# Fitting a minibinder to a DUF4157 domain-containing protein

We started with a mostly helical, 63-residue minibinder lying against a DUF4157 domain-containing protein from an Acidobacteriota bacterium. All the structures and binding effects here were predicted by computer, and none was measured at the bench.

Target sequence: MLPQTEFAIRVAGARVRHGFPWWLRPFLFPGVIALTLGRVIYIAPDAADIDRHIRHELVHVRQMSRLGLLRFLWRYMREYLGNRRRGLDSATAYRRISLEEEAFAAEADESV

Starting binder: MSEFQRSMERLIDGLAEAGEREAAAFLRRLHDEAGDDPRAQARLHEAVSAALSSGYPAEFENQ

This is the structural model for those sequences.
Amino acid sequence: MLPQTEFAIRVAGARVRHGFPWWLRPFLFPGVIALTLGRVIYIAPDAADIDRHIRHELVHVRQMSRLGLLRFLWRYMREYLGNRRRGLDSATAYRRISLEEEAFAAEADESV
Amino acid sequence: MSEFQRSMERLIDGLAEAGEREAAAFLRRLHDEAGDDPRAQARLHEAVSAALSSGYPAEFENQ
Repeated sequence: MLPQTEFAIRVAGARVRHGFPWWLRPFLFPGVIALTLGRVIYIAPDAADIDRHIRHELVHVRQMSRLGLLRFLWRYMREYLGNRRRGLDSATAYRRISLEEEAFAAEADESV
Repeated sequence: MSEFQRSMERLIDGLAEAGEREAAAFLRRLHDEAGDDPRAQARLHEAVSAALSSGYPAEFENQ
């Protein structure tokens, strides 16, 4: 992990753990690399390119700090299901969630 | 009890134990509303899975 990534984690008040809690496993899409609950970022044990994935998840840490986990889940689920009802496949439904659009935009913005 | 119902109960308990009581209560309401309806259970499970898998699912990159 790069030093600037470690610093960003500390500034965000986040914590990184390797591996997922067992009670989350039934909800993980195949191949999921990372997820965030509150200030904890979980990373797959064998994940590569973790600095990029952590930059993305740090946006979710900030979103959850602003909204609380309940409102984050409510907005995410409402938009996801709405997109699915419009006929979008799961990948497109994911990409068109406002919270994810913000995360991807912020991820790209970290290049200098 | 279906696999979806068992998974949801465990998730709700895990969130409550982690101090996310409002989120756990929210999911409990949705879980109870789905009841024994298999389609409602599956929709709830998919939506929760999407929200929890908010990172980079490798499968989505290759769709």

The binder's first helix rested against the target's W22, W23 and F27, and its second met target L69, L70 and W74. The third lay between the target's F27 and F29 and its helix bearing Y76, M77 and Y80. The following loop hydrogen-bonded to a more polar site around target H56, E57 and H60. Each step mutated the running best, so mutated positions always belong to the binder.

## The hydrophobic patch and the polar site

The first step changed H to L at position 31 and L to I at position 52. H31 had no consistent target partner, while L52 touched the target's L24 and F27. The predicted effect was positive, and both mutations were carried forward. I52 kept those partners, L31 still had none, and binder G55 lost a hydrogen bond to target E57. These contacts don't explain the gain, and we can't credit either mutation alone.

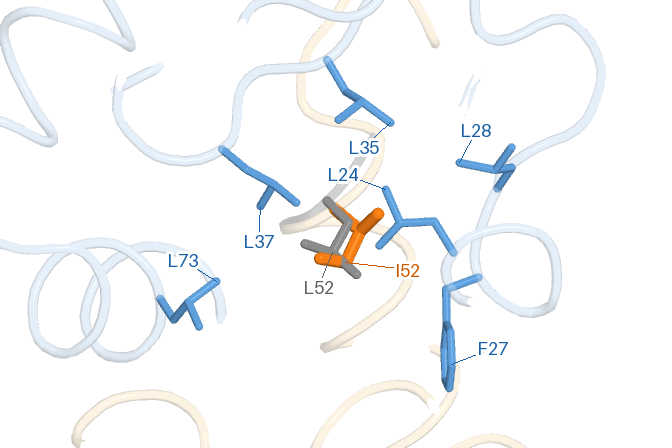
L to I at position 52, with the old side chain gray, the new one orange, and target residues including L24 and F27 blue. Only one of the repeated predictions is pictured each time, with dashes for its possible hydrogen bonds; the text goes by what most predictions agree on, which may be fewer bonds.

Next came A to M at position 18, where the alanine had made no lasting contact. Predicted binding was stronger, making this the running best. M18 reached the target's W23 and L37, while binder L15 let go of W23 and binder E61 gained a salt bridge to target R52. The long, flexible methionine probably covered hydrophobic surface beyond alanine's reach.

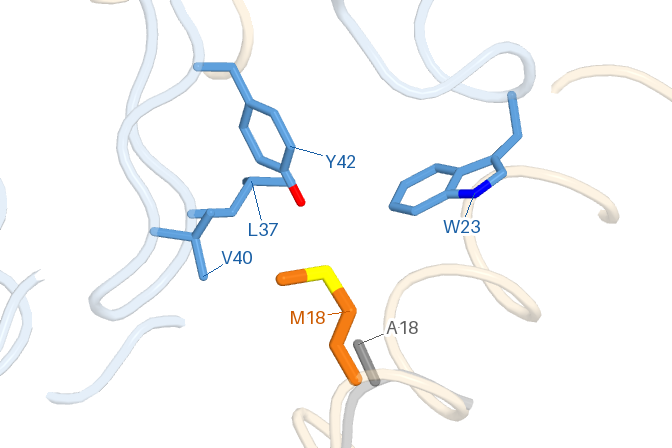
A to M at position 18, beside target W23, L37, V40 and Y42.

The third step combined E to Q at position 20 with S to T at position 54, whose old residues touched target L69 and Y76, respectively. The pair was predicted to stabilize the complex, and both were kept. Q20 stayed against L69. T54 touched target H60 and Y76 and hydrogen-bonded to target E57, with its backbone bonding to target H56 and Y94. Neighboring binder residues traded contacts, G55 gaining a backbone bond to target I33, and farther away binder L27 met target L73. Threonine's extra methyl may have steadied the loop, though this step did not isolate it.

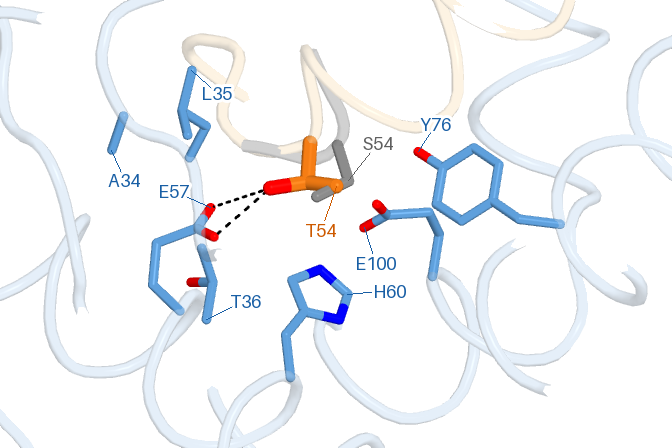
S to T at position 54, among target E57, H60 and Y76.

## Around the target's F27, F29 and Y80

Now consider Q to R at position 20 with A to R at position 50. Q20 had touched target L69, and A50 target F29 and Y80. This design was predicted to bind worse and was set aside. Both arginines retained those partners, and R50 added target Y76 and Y94. So more contact did not mean a better design, perhaps because a bulky, charged group is costly to pull out of water.

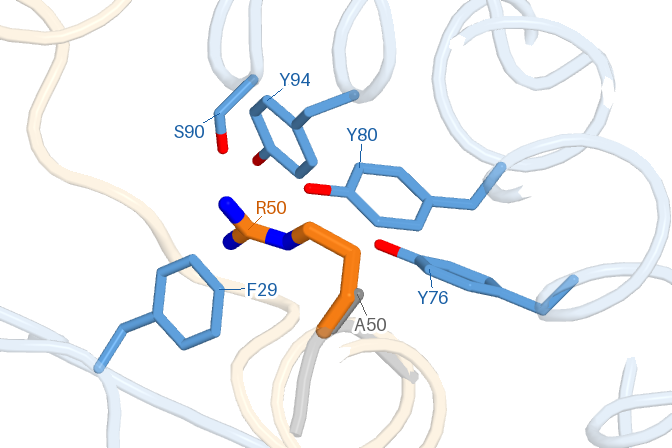
A to R at position 50, with target F29, Y76, Y80 and Y94.

The next step made M to D at position 8 and P to L at position 57. The methionine had leaned on target F27, the proline on target I33. Predicted binding was far weaker, and neither was retained. D8 remained against F27, while L57 kept I33 and added a backbone hydrogen bond to target G31. A carboxylate against a nonpolar ring is a plausible cause, but so is losing proline's stiffness.

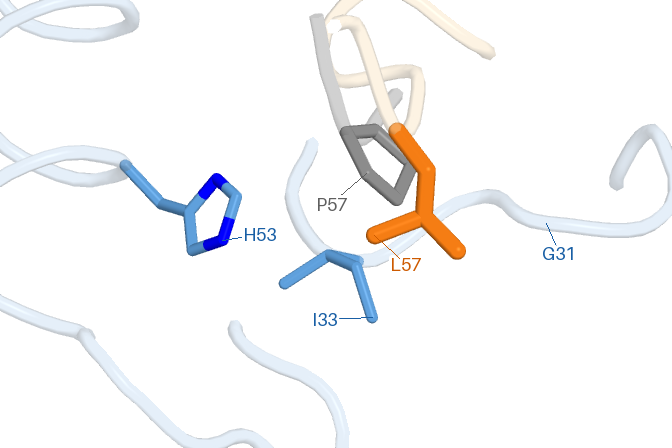
P to L at position 57, near target G31, I33 and H53.

Then came E to R at position 46 and A to P at position 58. E46 had rested against target Y80, hydrogen-bonded to it, and formed a salt bridge with target R84; A58 only grazed target R52. Predicted binding was essentially unchanged, so the running best stood. Both new residues merely brushed the target, suggesting that E46's bonds were worth little or that the proline compensated.

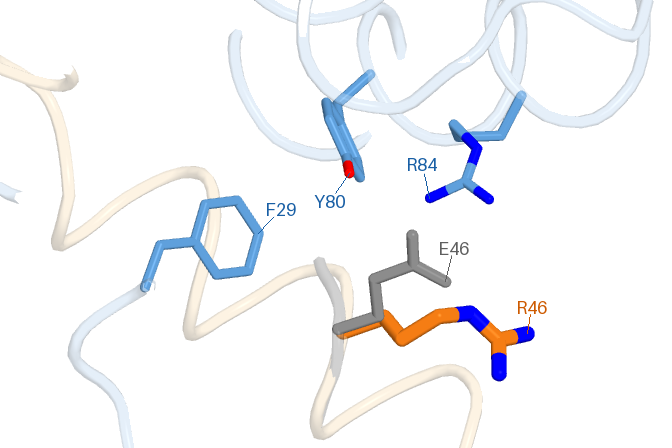
E to R at position 46, alongside target F29, Y80 and R84.

E to K at position 46 followed on its own, replacing that same partner of target Y80 and R84. The predicted effect was roughly neutral, and the glutamate stayed. K46 touched Y80 and put a positive charge close to R84. The salt bridge apparently contributed little, as often happens where water can screen charges.

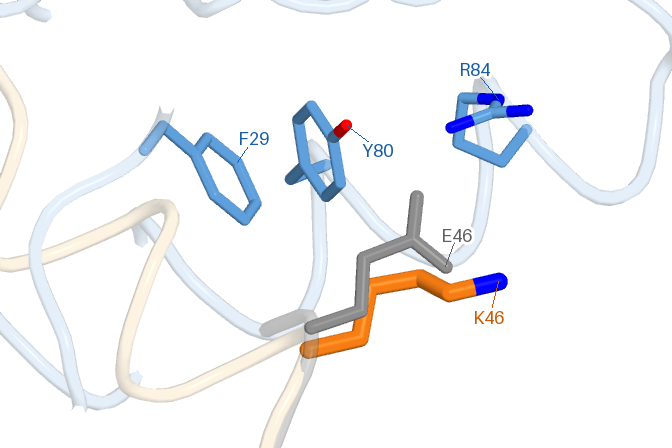
E to K at position 46, with target F29, Y80 and R84.

## The binder's first and second helices

Another step paired L to K at position 15 with L to V at position 30. L15 had contacted target L37, while L30 scarcely reached target M77. Together they were predicted to diminish binding sharply, and both were dropped. V30 now met M77, but K15 only skimmed target W23 and L37, and binder A23 lost target L69. Lysine likely suited that greasy patch poorly, although valine, a weaker helix former, could share the blame.

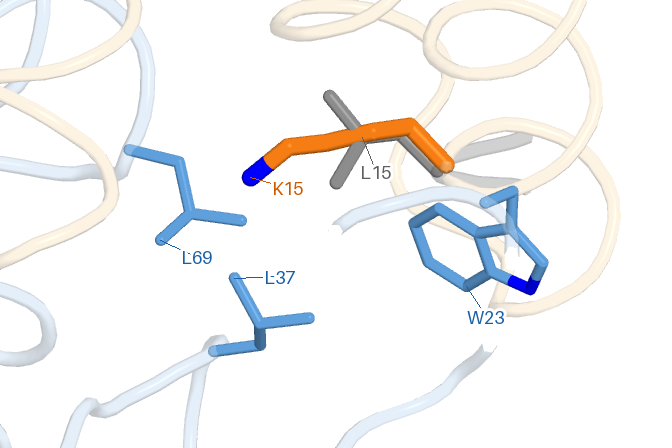
L to K at position 15, near target W23, L37 and L69.

What about M to R at position 8, alone? The methionine, remember, lay against target F27. The predicted effect was negative, so M8 remained. Arginine hardly reached the ring, and no other contacts changed. Taken with the earlier aspartate, this suggests that the position preferred a nonpolar side chain to either charge.

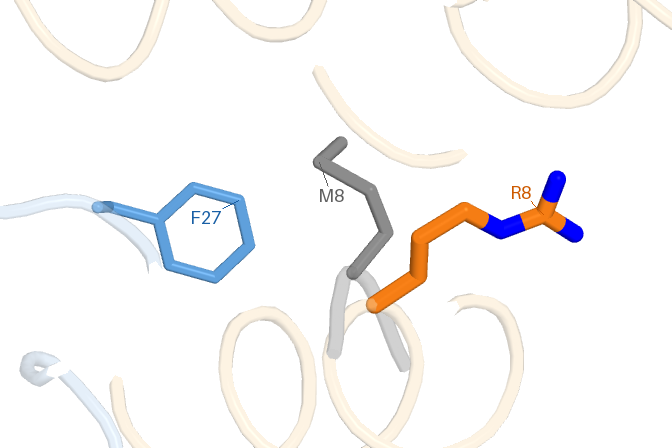
M to R at position 8, beside target F27.

In the second helix, A to L at position 23 replaced a small residue touching target L69. This was predicted to destabilize the complex severely, and alanine was retained. Leucine reached target L73 as well as L69, but in the binder's third helix V48 lost target M77 and I52 lost target F27. The extra bulk seems to have wedged other parts of the interface apart.

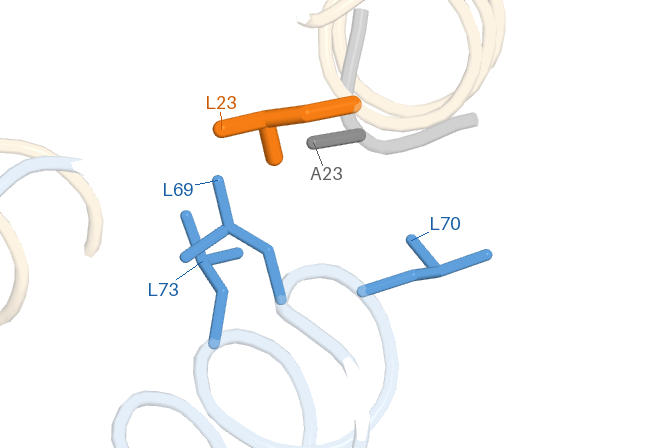
A to L at position 23, with target L69, L70 and L73.

## The binder's loop and its supporting helices

We come to A to V at position 47 with T to S at position 54. A47 had touched target M77 and L81, while T54 sat hydrogen-bonded in the polar site against target H60 and Y76. Predicted binding was weaker, leaving the running best in place. V47 kept alanine's partners. S54 preserved the hydrogen bonds but lost the contacts with H60 and Y76, and binder G55 lost its bond to target I33. A looser loop could account for the result, though valine's part remained uncertain.

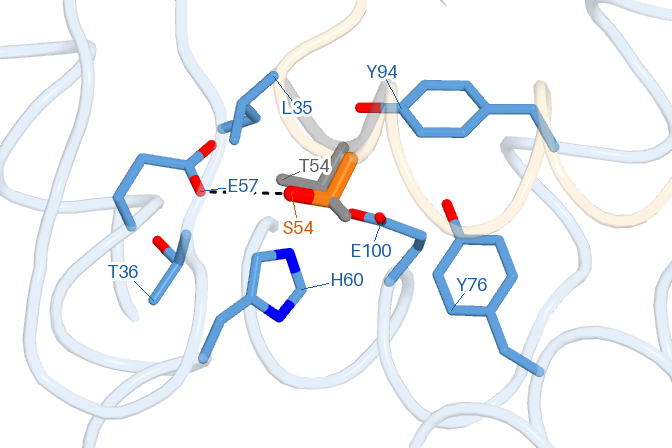
T to S at position 54, among target E57, H60, Y76 and Y94.

The following step made only T to S at position 54, removing a methyl from the residue beside target H60 and Y76. It was predicted to bind worse, so threonine stayed. This time serine touched Y76 and its backbone bonded to target H60 and Y94, but its bonds to target H56 and E57 were gone. Binder G55 again lost its bond to target I33. Here we can credit threonine itself, probably for holding the loop in a snugger fit.

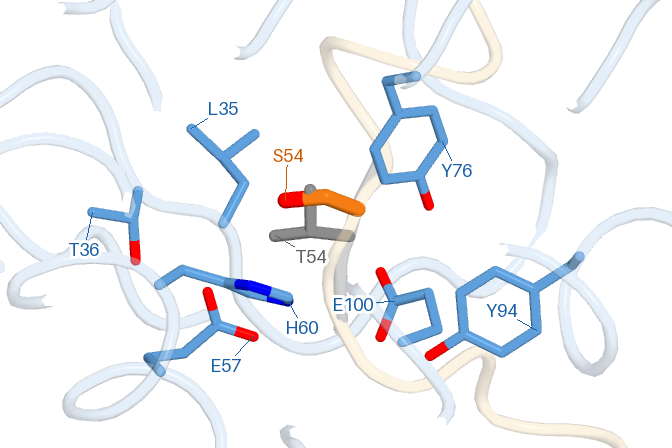
T to S at position 54, with target T36, E57, H60 and Y76.

Next were L to Q at position 11 and F to L at position 26. L11 had nestled against target W23 and F27, and F26 against target L70, L73 and W74. The predicted effect was strongly negative, and the pair was discarded. Q11 kept its neighbors, but L26 fell short of L73, and binder V48 lost target M77. Either a polar amide among aromatic rings or the loss of phenylalanine's broad face might explain it.

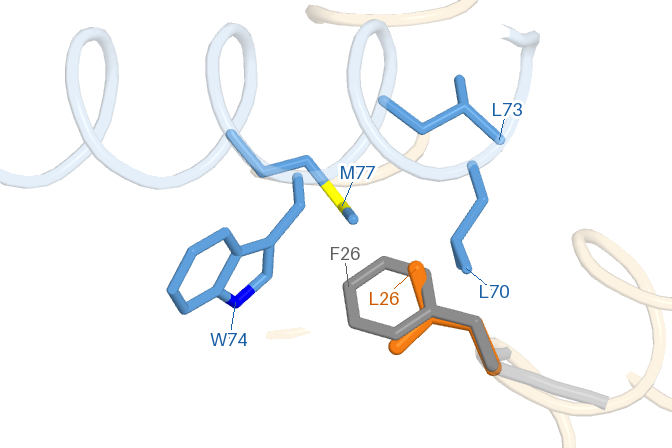
F to L at position 26, beside target L70, L73, W74 and M77.

Take now G to A at position 55 with E to I at position 59. Glycine's backbone had bonded to target I33, A34 and E57, whereas E59 had no regular partner. The combination was predicted to diminish binding and was not adopted. I59 reached target A91, Y94, R95 and F104, but A55 lost the E57 bond, and binder I52 lost target F27. Possibly the loop needed glycine's freedom, although the two mutations were never separated.

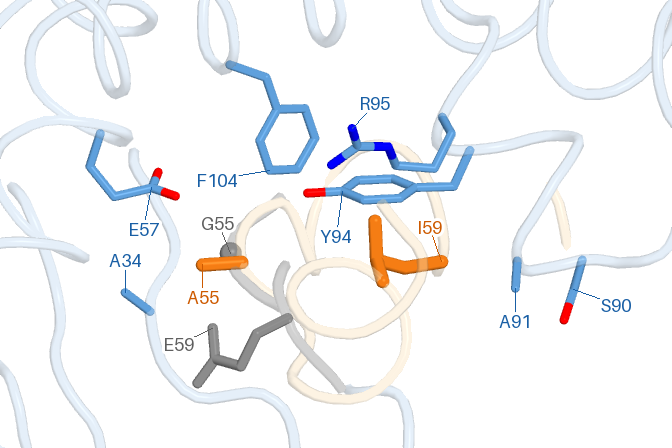
G to A at position 55 and E to I at position 59, with target A34, E57, Y94 and F104.

S to P at position 7 was then combined with T to S at position 54. S7 had touched target P26 and F27, and T54 target H60 and Y76. Predicted binding was weaker, and the running best held. P7 kept its neighbors, while S54 lost those two contacts and the bond to target H56. Since serine alone had already been unfavorable, we can't tell whether proline added any cost.

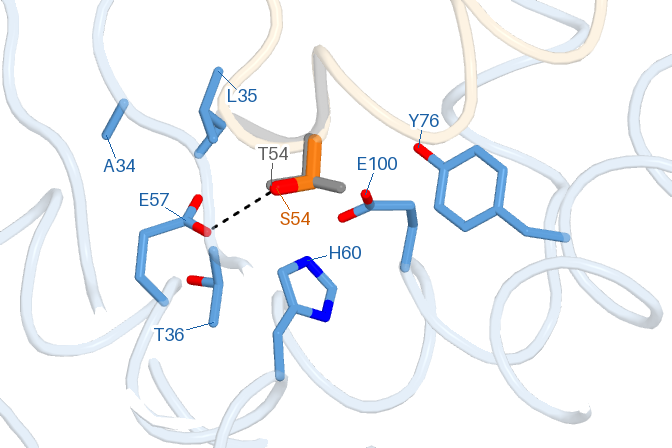
T to S at position 54, near target A34, E57, H60 and Y76.

Another step brought E to G at position 22 and I to P at position 52. E22 had contacted target L70, and I52 target L24 and F27. This design was predicted to bind far worse and was rejected. G22 made only glancing contact with L70. P52 instead met target H60, F72 and Y76 and bonded to the backbone of target T36, while binder V48 and A50 lost target M77 and F29, respectively. Glycine and proline both tend to unsettle helices, which likely contributed to this rearrangement.

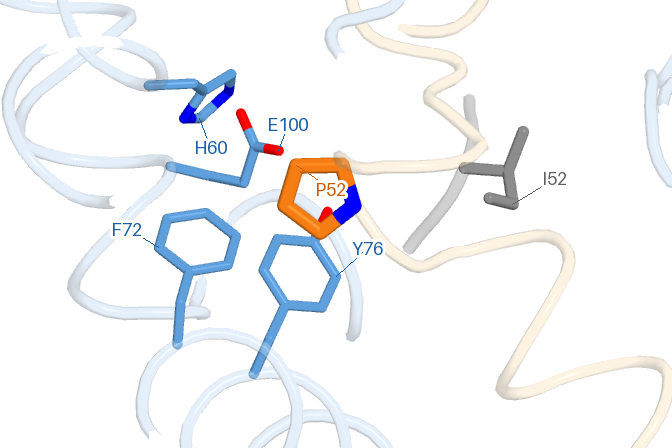
I to P at position 52, with the old binder overlaid on the new pose beside target H60, F72 and Y76.

## The whole interface

The best design overall came from the third step and was predicted to bind far better than the start. It carried L31, I52, M18, Q20 and T54, and its interface was modelled with confidence.

Final binder: MSEFQRSMERLIDGLAEMGQREAAAFLRRLLDEAGDDPRAQARLHEAVSAAISTGYPAEFENQ

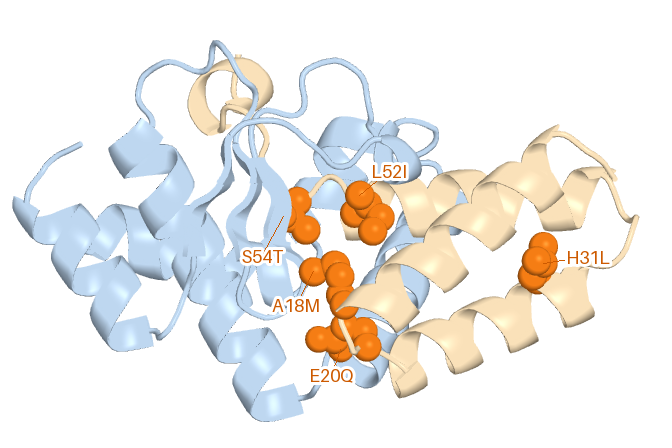
The final complex, with the target pale blue, the binder pale orange, and side chains that differ from the start as orange spheres.

So what did this target want from a binder? The predictions favored nonpolar side chains at binder positions 8, 11, 15, 18 and 52, covering the target's W23, L24, F27 and L37, with the cleanest evidence for M8 and M18. Against the target's L69 to Y80 stretch, they favored a small alanine at binder position 23 and, judging from paired mutations, phenylalanine at 26 and alanine at 50. At the polar site, they favored threonine over serine at binder position 54 and, more tentatively, glycine at 55 for its backbone hydrogen bonds.

Charge at binder position 46 mattered little. The predictions argued against charges on the hydrophobic patch, extra bulk at position 23 and, less certainly, helix-breaking residues in the contacting helices. Added contacts were no guarantee of stronger predicted binding, especially when they displaced existing ones.